# Mutating a minibinder against an AraC family regulator

The target is an AraC family transcriptional regulator from Eubacteriales, possibly just one domain of the protein.

Target sequence: MQKGACSNMDETFMKARAYLAQNYSDPELSLTDLCHYLGFSCSYFSTLFKQKTGLNYSHYITSLRLEQAARLLTDTDDTALSIGYQVGYSAPNYFSRAFKKFYGISPSRYREQNRVPTV

The starting minibinder, 90 residues long: DEGLRAELEEELETTLDNIPGFLKLGRDSGSPRAFREAFRKFKKFVRESLREARRKMPEYMLRRMRRVAREVEEAMRRAMLEKYGEPVEQ

In silico complex, binder last:
């Protein structure tokens, strides 16, 4: 990986990842918000985003939210309902379906398989 | 047919699994104001779920959904009074 030109773009994508990691829980978060934060037009940045991450914005934010949901199911006793809200879903049934589509099992089943007991 | 009915049963199960979560959301909220917010979310969720279900689910599925919703609503009203001495609605 060449360091010169790639390091400027690498810094931009590190800022993008950090911004999404801090804001994914906002159900209104959009690609437009990310582009405005970075100072790019959305048409230009959406292409680079897919090239760099391998995913379009929608799939990327979905993966981020559902991976965090899985961590919360393992690490806490929060209900699947509450976790869905915490990771940026405003519709509980949509969260439940999206989780099952992504992981192949319901949030309840996922917790059962991966649970770390708490006192 | 069978495929449609199975899909509707899965939608019903998803909804029925989510309804009781509102009681725990309210109990874990830590304040009367936050409990009322959880109750508002619960009422909205039930209203929207029943509206969608009325368009595509048979009556026995609607009756199950209404029954579980009523039970959780009563539990939330009771929990609010027990914990805070206030009604859940002002």
């Amino acid at each position: 990986m060449q360091k010169g030109a790639c390091s400027n773009m690498d810094e931009t994508f590190m800022k993008a990842r950090a911004y999404l990691a801090q804001n994914y829980s906002d159900p209104e978060l959009s690609l437009t918000d990310l582009c405005h934060y970075l100072g790019f037009s959305c048409s230009y940045f959406s292409t680079l985003f897919k090239q760099k991450t391998g995913l379009n914005y929608s799939h990327y934010i979905t993966s981020l939210r559902l991976e965090q949901a899985a961590r919360l199911l393992t690490d806490t006793d929060d209900t699947a309902l509450s976790i869905g809200y915490q990771v940026g879903y405003s519709a509980p049934n949509y969260f439940s379906r999206a989780f099952k589509k992504f992981y192949g099992i319901s949030p309840s089943r996922y917790r059962e398989q991966n649970r770390v007991p708490t006192v | 047919d069978e495929g449609l009915r199975a899909e509707l049963e899965e939608e019903l199960e998803t909804t029925l699994d989510n309804i009781p979560g509102f009681l725990k959301l309210g109990r874990d909220s830590g304040s009367p104001r936050a409990f009322r917010e959880a109750f508002r979310k619960f009422k909205k969720f039930v209203r929207e779920s029943l509206r969608e279900a009325r368009r595509k689910m048979p009556e026995y599925m609607l009756r199950r959904m209404r029954r579980v919703a009523r039970e959780v609503e009563e539990a939330m009203r009771r929990a609010m009074l027990e914990k805070y001495g206030e009604p859940v609605e002002q």

The site on the target is mostly helical. It includes a hydrophobic group (A80, L81, Y85, P92), polar residues (N93, S96, S108) and basic ones (R97, K100, R109), with T79 and S106 in loops. The binder meets it with helices 1 and 2.

All structures and effects on binding here are computed estimates, and none has been tested experimentally. Each round mutates the reference, meaning the best design so far. Mutations always refer to the binder.

## Around the target's P92, N93 and S108

Round 1 is F45→A, in helix 2, where the phenyl ring rests against the target's P92 and N93. With F45→A, the binder is predicted to grip the target worse. The model finds no reliable pose for it, so there are no new contacts to read. A methyl group probably cannot cover the surface that the ring does. The starting design remains the reference.

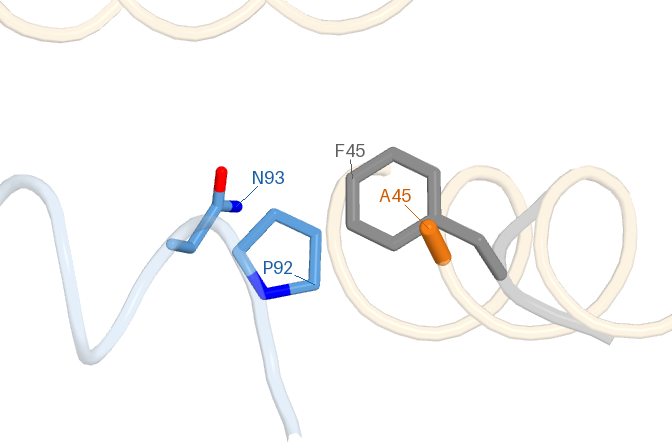
F45→A beside the target's P92 and N93, with the old side chain in gray, the new one in orange and target residues in blue. Only one of the repeated predictions is pictured each time, with dashes for its possible hydrogen bonds; some don't hold up in repeat predictions, and the text doesn't count them.

Round 2 is D17→E, in helix 1, where the aspartate makes no consistent contact with the target. The prediction classes this mutation as affinity-enhancing. E17 forms a hydrogen bond to the target's S108. The charge is unchanged, so the likely benefit is the extra methylene, which brings the carboxylate within reach. E17 is carried forward.

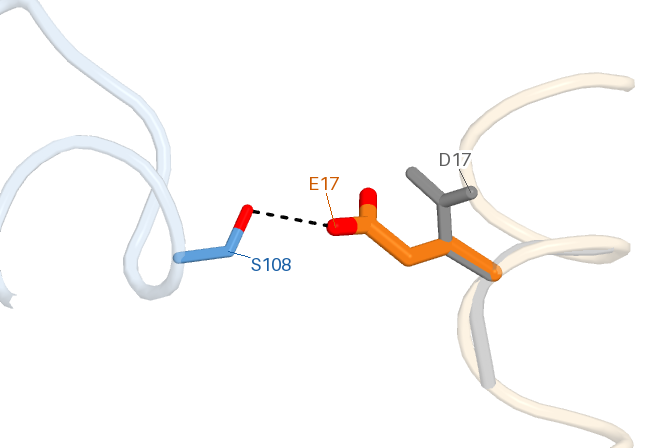
D17→E and the target's S108.

Round 3 is G21→K, one turn further along helix 1, where the glycine only grazes the target's L81. With K21 in place, the target is predicted to be engaged far worse than by the reference. No dependable pose emerges. My guess is that the helix passes too close to the target here to fit a long, charged side chain. G21 stays.

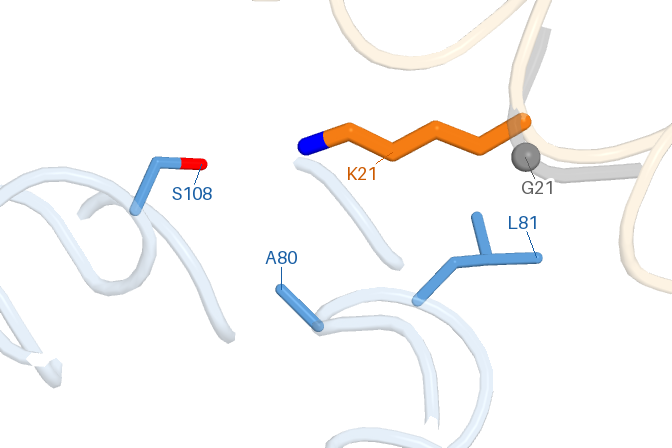
G21→K near the target's A80, L81 and S108.

Round 4 is N18→H, also in helix 1. The asparagine lies against the target's L81 and P92 and hydrogen-bonds to N93 and S96. Carrying H18, the binder is expected to bind better than the reference.

The histidine keeps the packing and the S96 bond, reaches the target's A80, and hydrogen-bonds to the backbone of P92. The bond to N93 goes, as does the contact between the binder's T14 and N93. Imidazole offers both a flat face and polar nitrogens, which plausibly suits a spot that mixes nonpolar surface with hydrogen-bonding partners. H18 joins E17 in the reference.

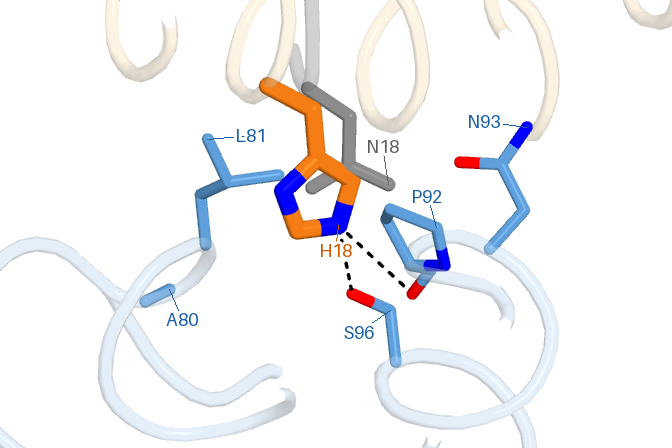
N18→H among the target's A80, L81, P92, N93 and S96.

Round 5 is F45→V, replacing the ring that covers the target's P92 and N93. This is computed to be strongly unfavorable for binding. Valine still touches P92 but loses N93, and a new salt bridge from the binder's E11 to the target's R97 does not compensate. As with alanine, the side chain seems too short to stand in for the ring. F45 is kept.

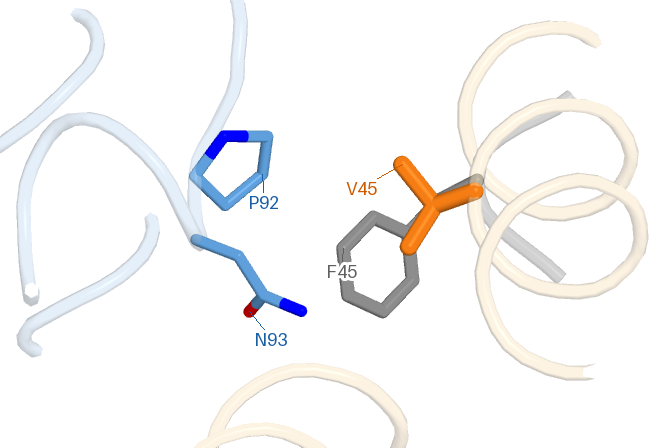
F45→V with the target's P92 and N93.

## The L81 and Y85 surface and its edges

Round 6 combines F22→L in helix 1 with K41→F in helix 2. In the reference, F22 sits against the target's L81 and Y85, and K41 also leans on Y85. With both mutations, the binder is predicted to grip the target much worse, and its pose becomes uncertain. Changing both residues may disrupt the fit around Y85, but their effects cannot be separated. Neither is kept.

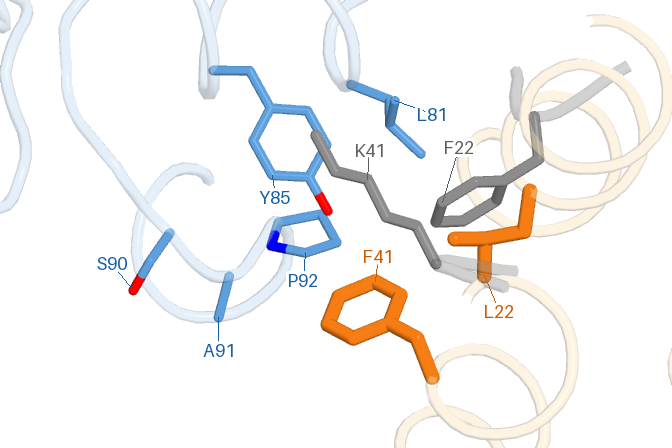
F22→L and K41→F near the target's L81, Y85, S90, A91 and P92.

Round 7 is K24→D, in helix 1, where the lysine just brushes the target's T79. The modelled result is strongly affinity-reducing. Aspartate brushes T79 in much the same way, so the contacts do not explain the drop. Charge reversal or aspartate's low helix propensity could contribute. K24 stays.

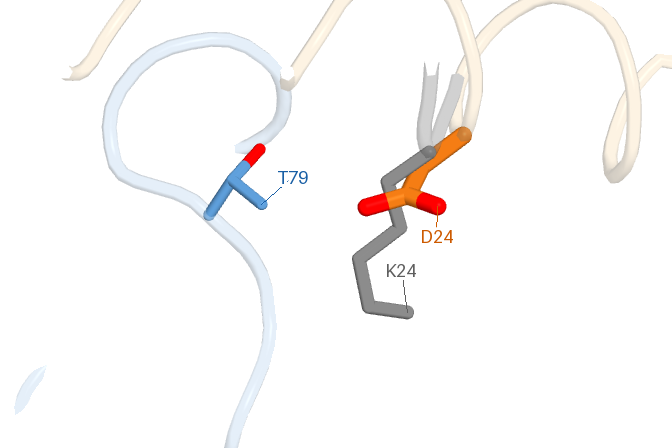
K24→D next to the target's T79.

Round 8 is F22→E, swapping the ring on the target's L81 and Y85 for an acid. With E22 in place, predicted engagement of the target is far poorer than with the reference. The model cannot place this variant with confidence. A carboxylate is costly to strip of water and probably gains little against this largely nonpolar surface. F22 is retained.

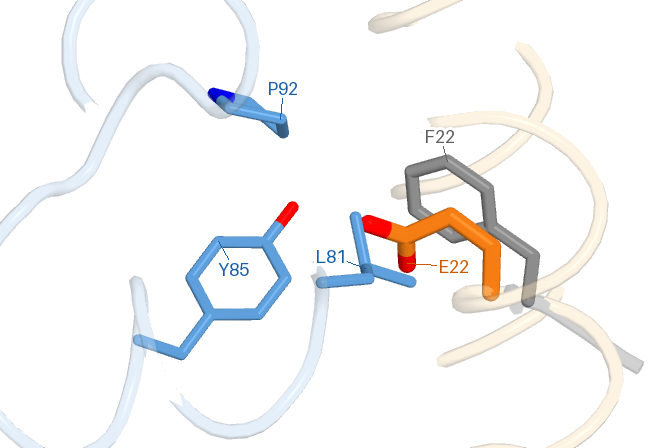
F22→E, with the variant laid onto the earlier design's pose, beside the target's L81, Y85 and P92.

## Helix 1, from the basic patch to Y85

Round 9 pairs D1→S with E10→D. D1 is in a loop with no regular target contact, while E10 in helix 1 forms a salt bridge with the target's K100. Carrying both, the binder is predicted to bind about like the reference. S1 makes no steady contact and D10 keeps the bridge, although the binder's F22 loses touch with the target's Y85. Lysine's flexibility may let it meet either acid. The reference is unchanged.

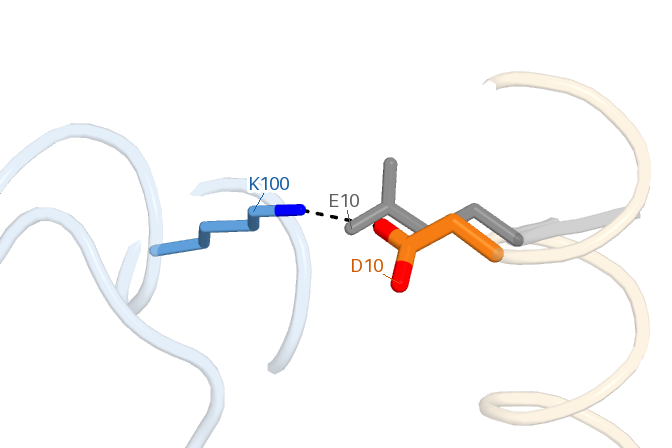
E10→D opposite the target's K100.

Round 10 is F22→W, enlarging the ring that lies on the target's L81 and Y85. The calculation finds it highly unfavorable for binding. Tryptophan touches the same residues, but the binder's L25 loses Y85, while its E52 gains a salt bridge to the target's R97. The bulkier indole may shift the neighboring packing. F22 stays.

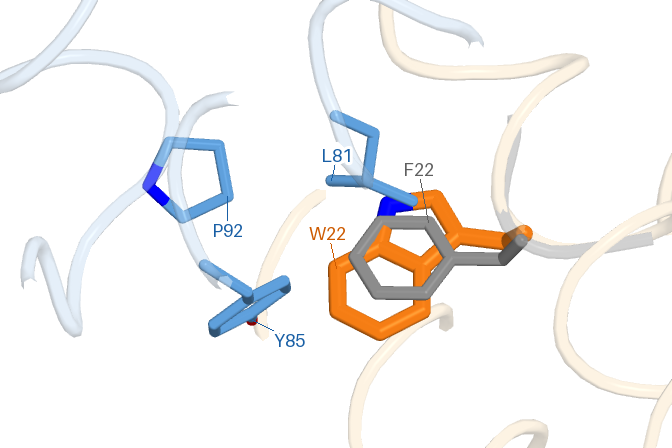
F22→W against the target's L81, Y85 and P92.

Round 11 combines P20→R in helix 1 with R66→E in helix 3. Neither original residue has a steady contact with the target. With the pair, the binder is predicted to grip the target better.

The new residues make no steady contact either, but other binder positions gain: E10 bridges to the target's R109, E11 bridges to R97, and L25 packs against L81. The effect therefore looks indirect. Removing a proline could regularize helix 1, and E66 might help the fold or the overall charge, but neither mutation is tested alone. Both enter the reference.

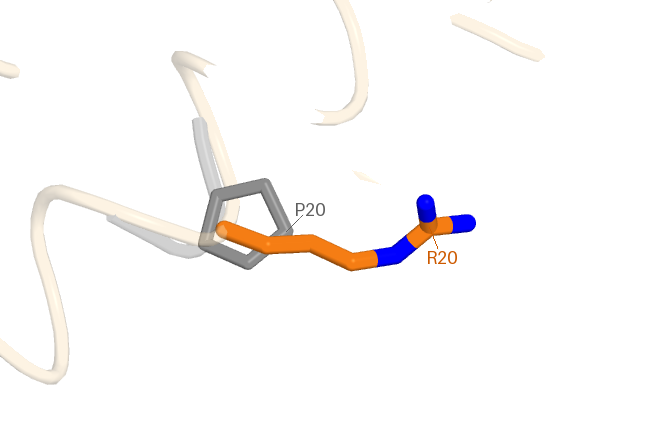
P20→R, with no target residue close enough to be drawn.

## Where helices 1 and 2 meet L81 and P92

Round 12 combines F22→A with S49→D. F22 covers the target's L81 and Y85, while S49 in helix 2 only skims N93. The pair is classed as strongly affinity-reducing in the prediction.

A22 hardly reaches L81, and D49 hydrogen-bonds to N93. The binder's H18 trades its bonds to the P92 backbone and S96 for one to N93, and its F45 exchanges N93 for L81. This suggests that the interface rearranges around the missing ring, though D49 may share responsibility. Both mutations are dropped.

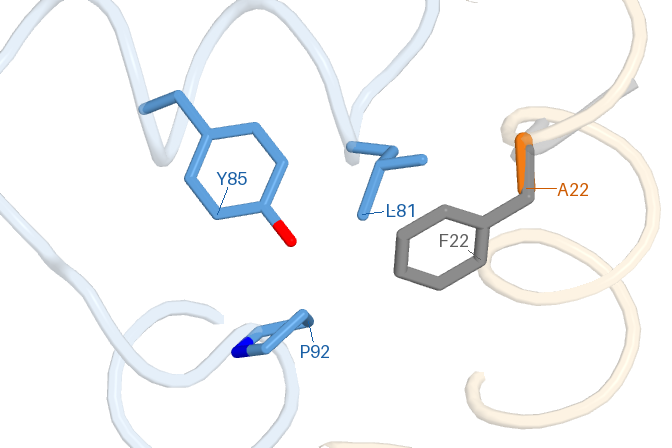
F22→A near the target's L81, Y85 and P92.

Round 13 tries F22→W on the reference that now contains R20 and E66, where F22 still contacts the target's L81 and Y85. With W22 in place, the target is predicted to be engaged worse than by the reference, though the gap is smaller than in round 10. Tryptophan keeps both contacts and nothing else changes, so the contacts do not account for the loss. A poorer match in shape is plausible. F22 remains.

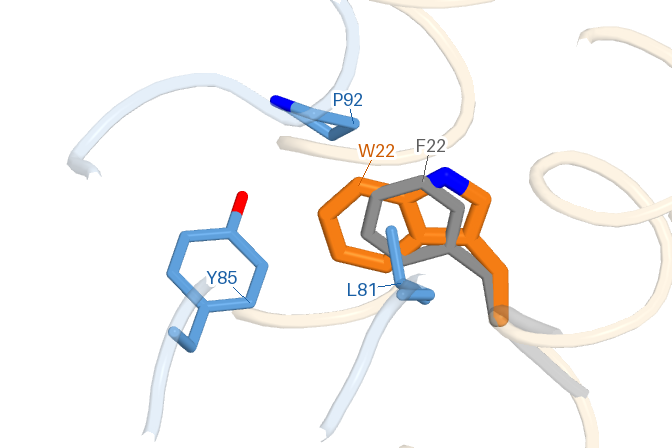
F22→W in the R20, E66 background, with the target's L81, Y85 and P92.

Round 14 makes F45→W and K56→W, both in helix 2. F45 rests on the target's P92 and N93, and K56 sits near the like-charged R97. Carrying both tryptophans, the binder is expected to bind far worse than the reference.

W45 packs against P92 and hydrogen-bonds to N93, W56 has no stable contact, and the binder's F22 picks up P92. Removing a likely repulsion and adding a hydrogen bond are not enough here. The indole may be too large at position 45, but W56 could also be responsible. Neither is carried forward.

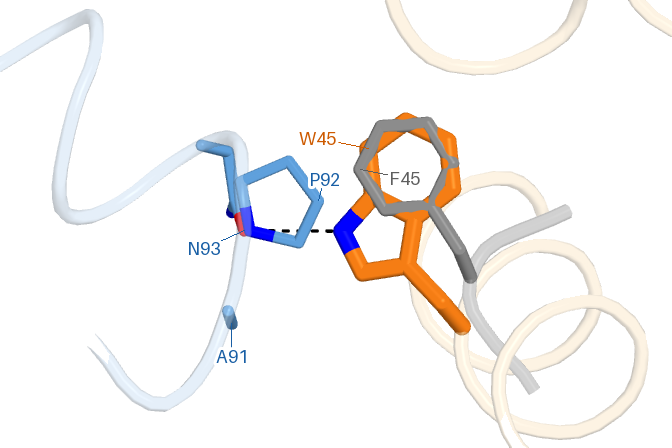
F45→W beside the target's A91, P92 and N93.

Round 15 is F45→I, again at the ring spanning the target's P92 and N93. It is predicted to be very unfavorable for binding. Like valine, isoleucine holds P92 and loses N93. Hydrophobicity alone seems insufficient, since a branched aliphatic side chain lacks the ring's reach and flat face. F45 stays.

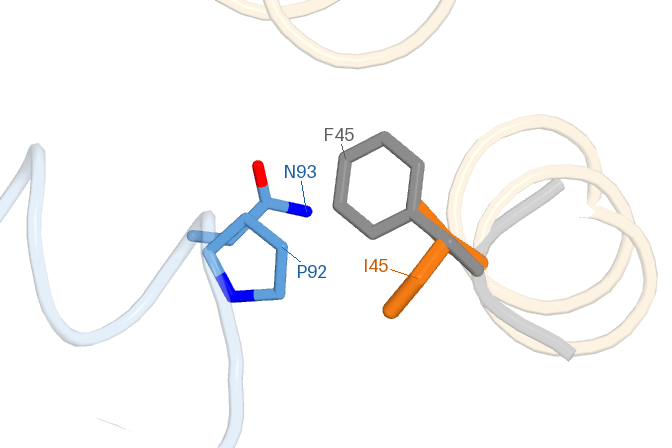
F45→I with the target's P92 and N93.

## The target's S96 and nearby basic residues

Round 16 is H18→Y. The histidine contacts the target's A80, L81 and P92 and hydrogen-bonds to the P92 backbone and S96. With Y18, the modelled grip on the target is much worse. Tyrosine packs against all of these residues but makes neither hydrogen bond, and the binder's E11 loses its bridge to the target's R97. The larger ring apparently fills the space without putting polar atoms where they are needed. H18 is kept.

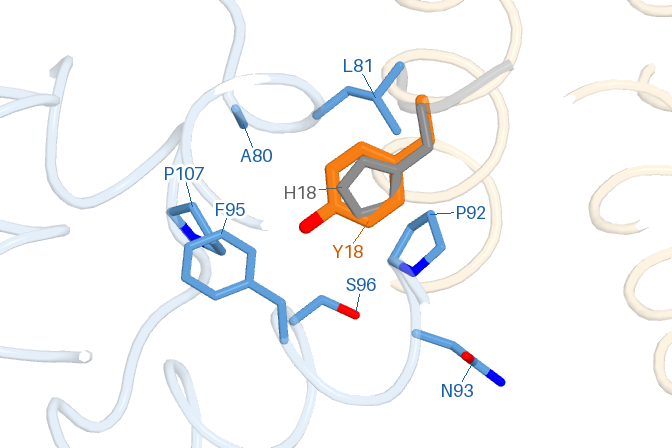
H18→Y among the target's A80, L81, P92, N93, F95, S96 and P107.

Round 17 pairs E7→S with E10→D in helix 1. Both glutamates form salt bridges to the target's K100, and E10 also reaches R109. The pair is predicted to be roughly affinity-neutral. S7 has no steady contact, and D10 keeps K100 but loses R109. These charge pairs may be partly redundant, with the remaining bridge doing enough. The reference stands.

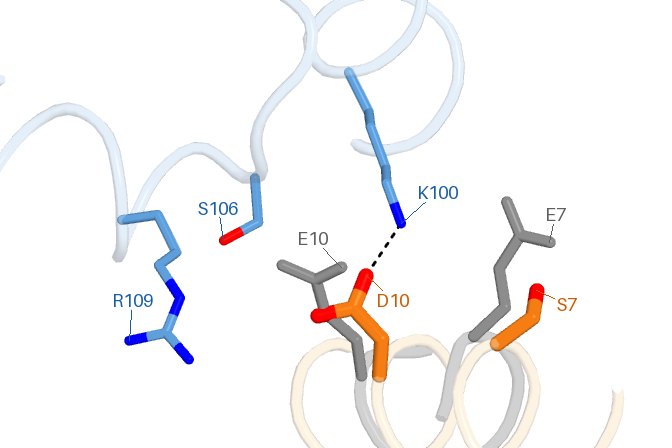
E7→S and E10→D near the target's K100, S106 and R109.

## What this target wants from a binder

The best design overall comes from round 11 and carries D17→E, N18→H, P20→R and R66→E. It is predicted to bind far better than the starting design, with a confidently modelled interface.

Final sequence: DEGLRAELEEELETTLEHIRGFLKLGRDSGSPRAFREAFRKFKKFVRESLREARRKMPEYMLRRMERVAREVEEAMRRAMLEKYGEPVEQ

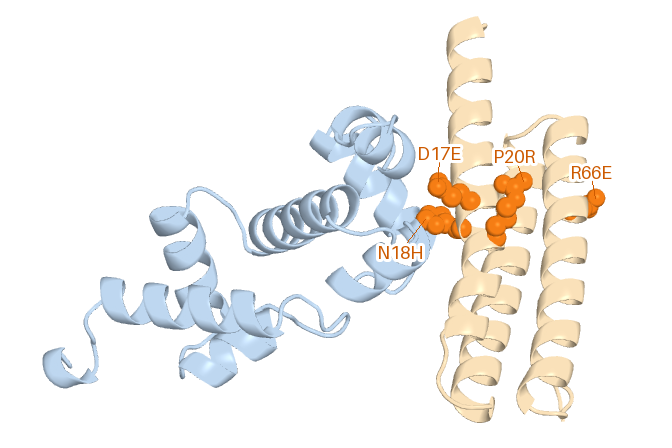
The whole final complex, with the target in pale blue, the binder in pale orange and the side chains that differ from the start as orange spheres.

The predictions favor a closely fitted core on the binder. F22 and L25 cover the target's L81 and Y85, and F45 spans P92 and N93. Every variant that replaces either phenylalanine fares worse, whether the replacement is smaller, larger or charged, although some include a second mutation. At binder position 18, histidine beats both asparagine and tyrosine, apparently by combining packing with hydrogen bonds to the target's S96 and P92 backbone.

Around that core, the models place the binder's E7, E10, E11 and E52 against the target's K100, R109 and R97, with some tolerance at positions 7 and 10. Glutamate is preferred to aspartate at binder position 17, though its bond to the target's S108 is not among the final model's contacts. R20 and E66 are favored as a pair, without touching the target directly.

The predictions argue against lysine in place of the binder's G21 and aspartate in place of its K24. They also discourage giving up core packing or the H18 hydrogen bonds, since new polar contacts elsewhere do not make up for those losses in any round.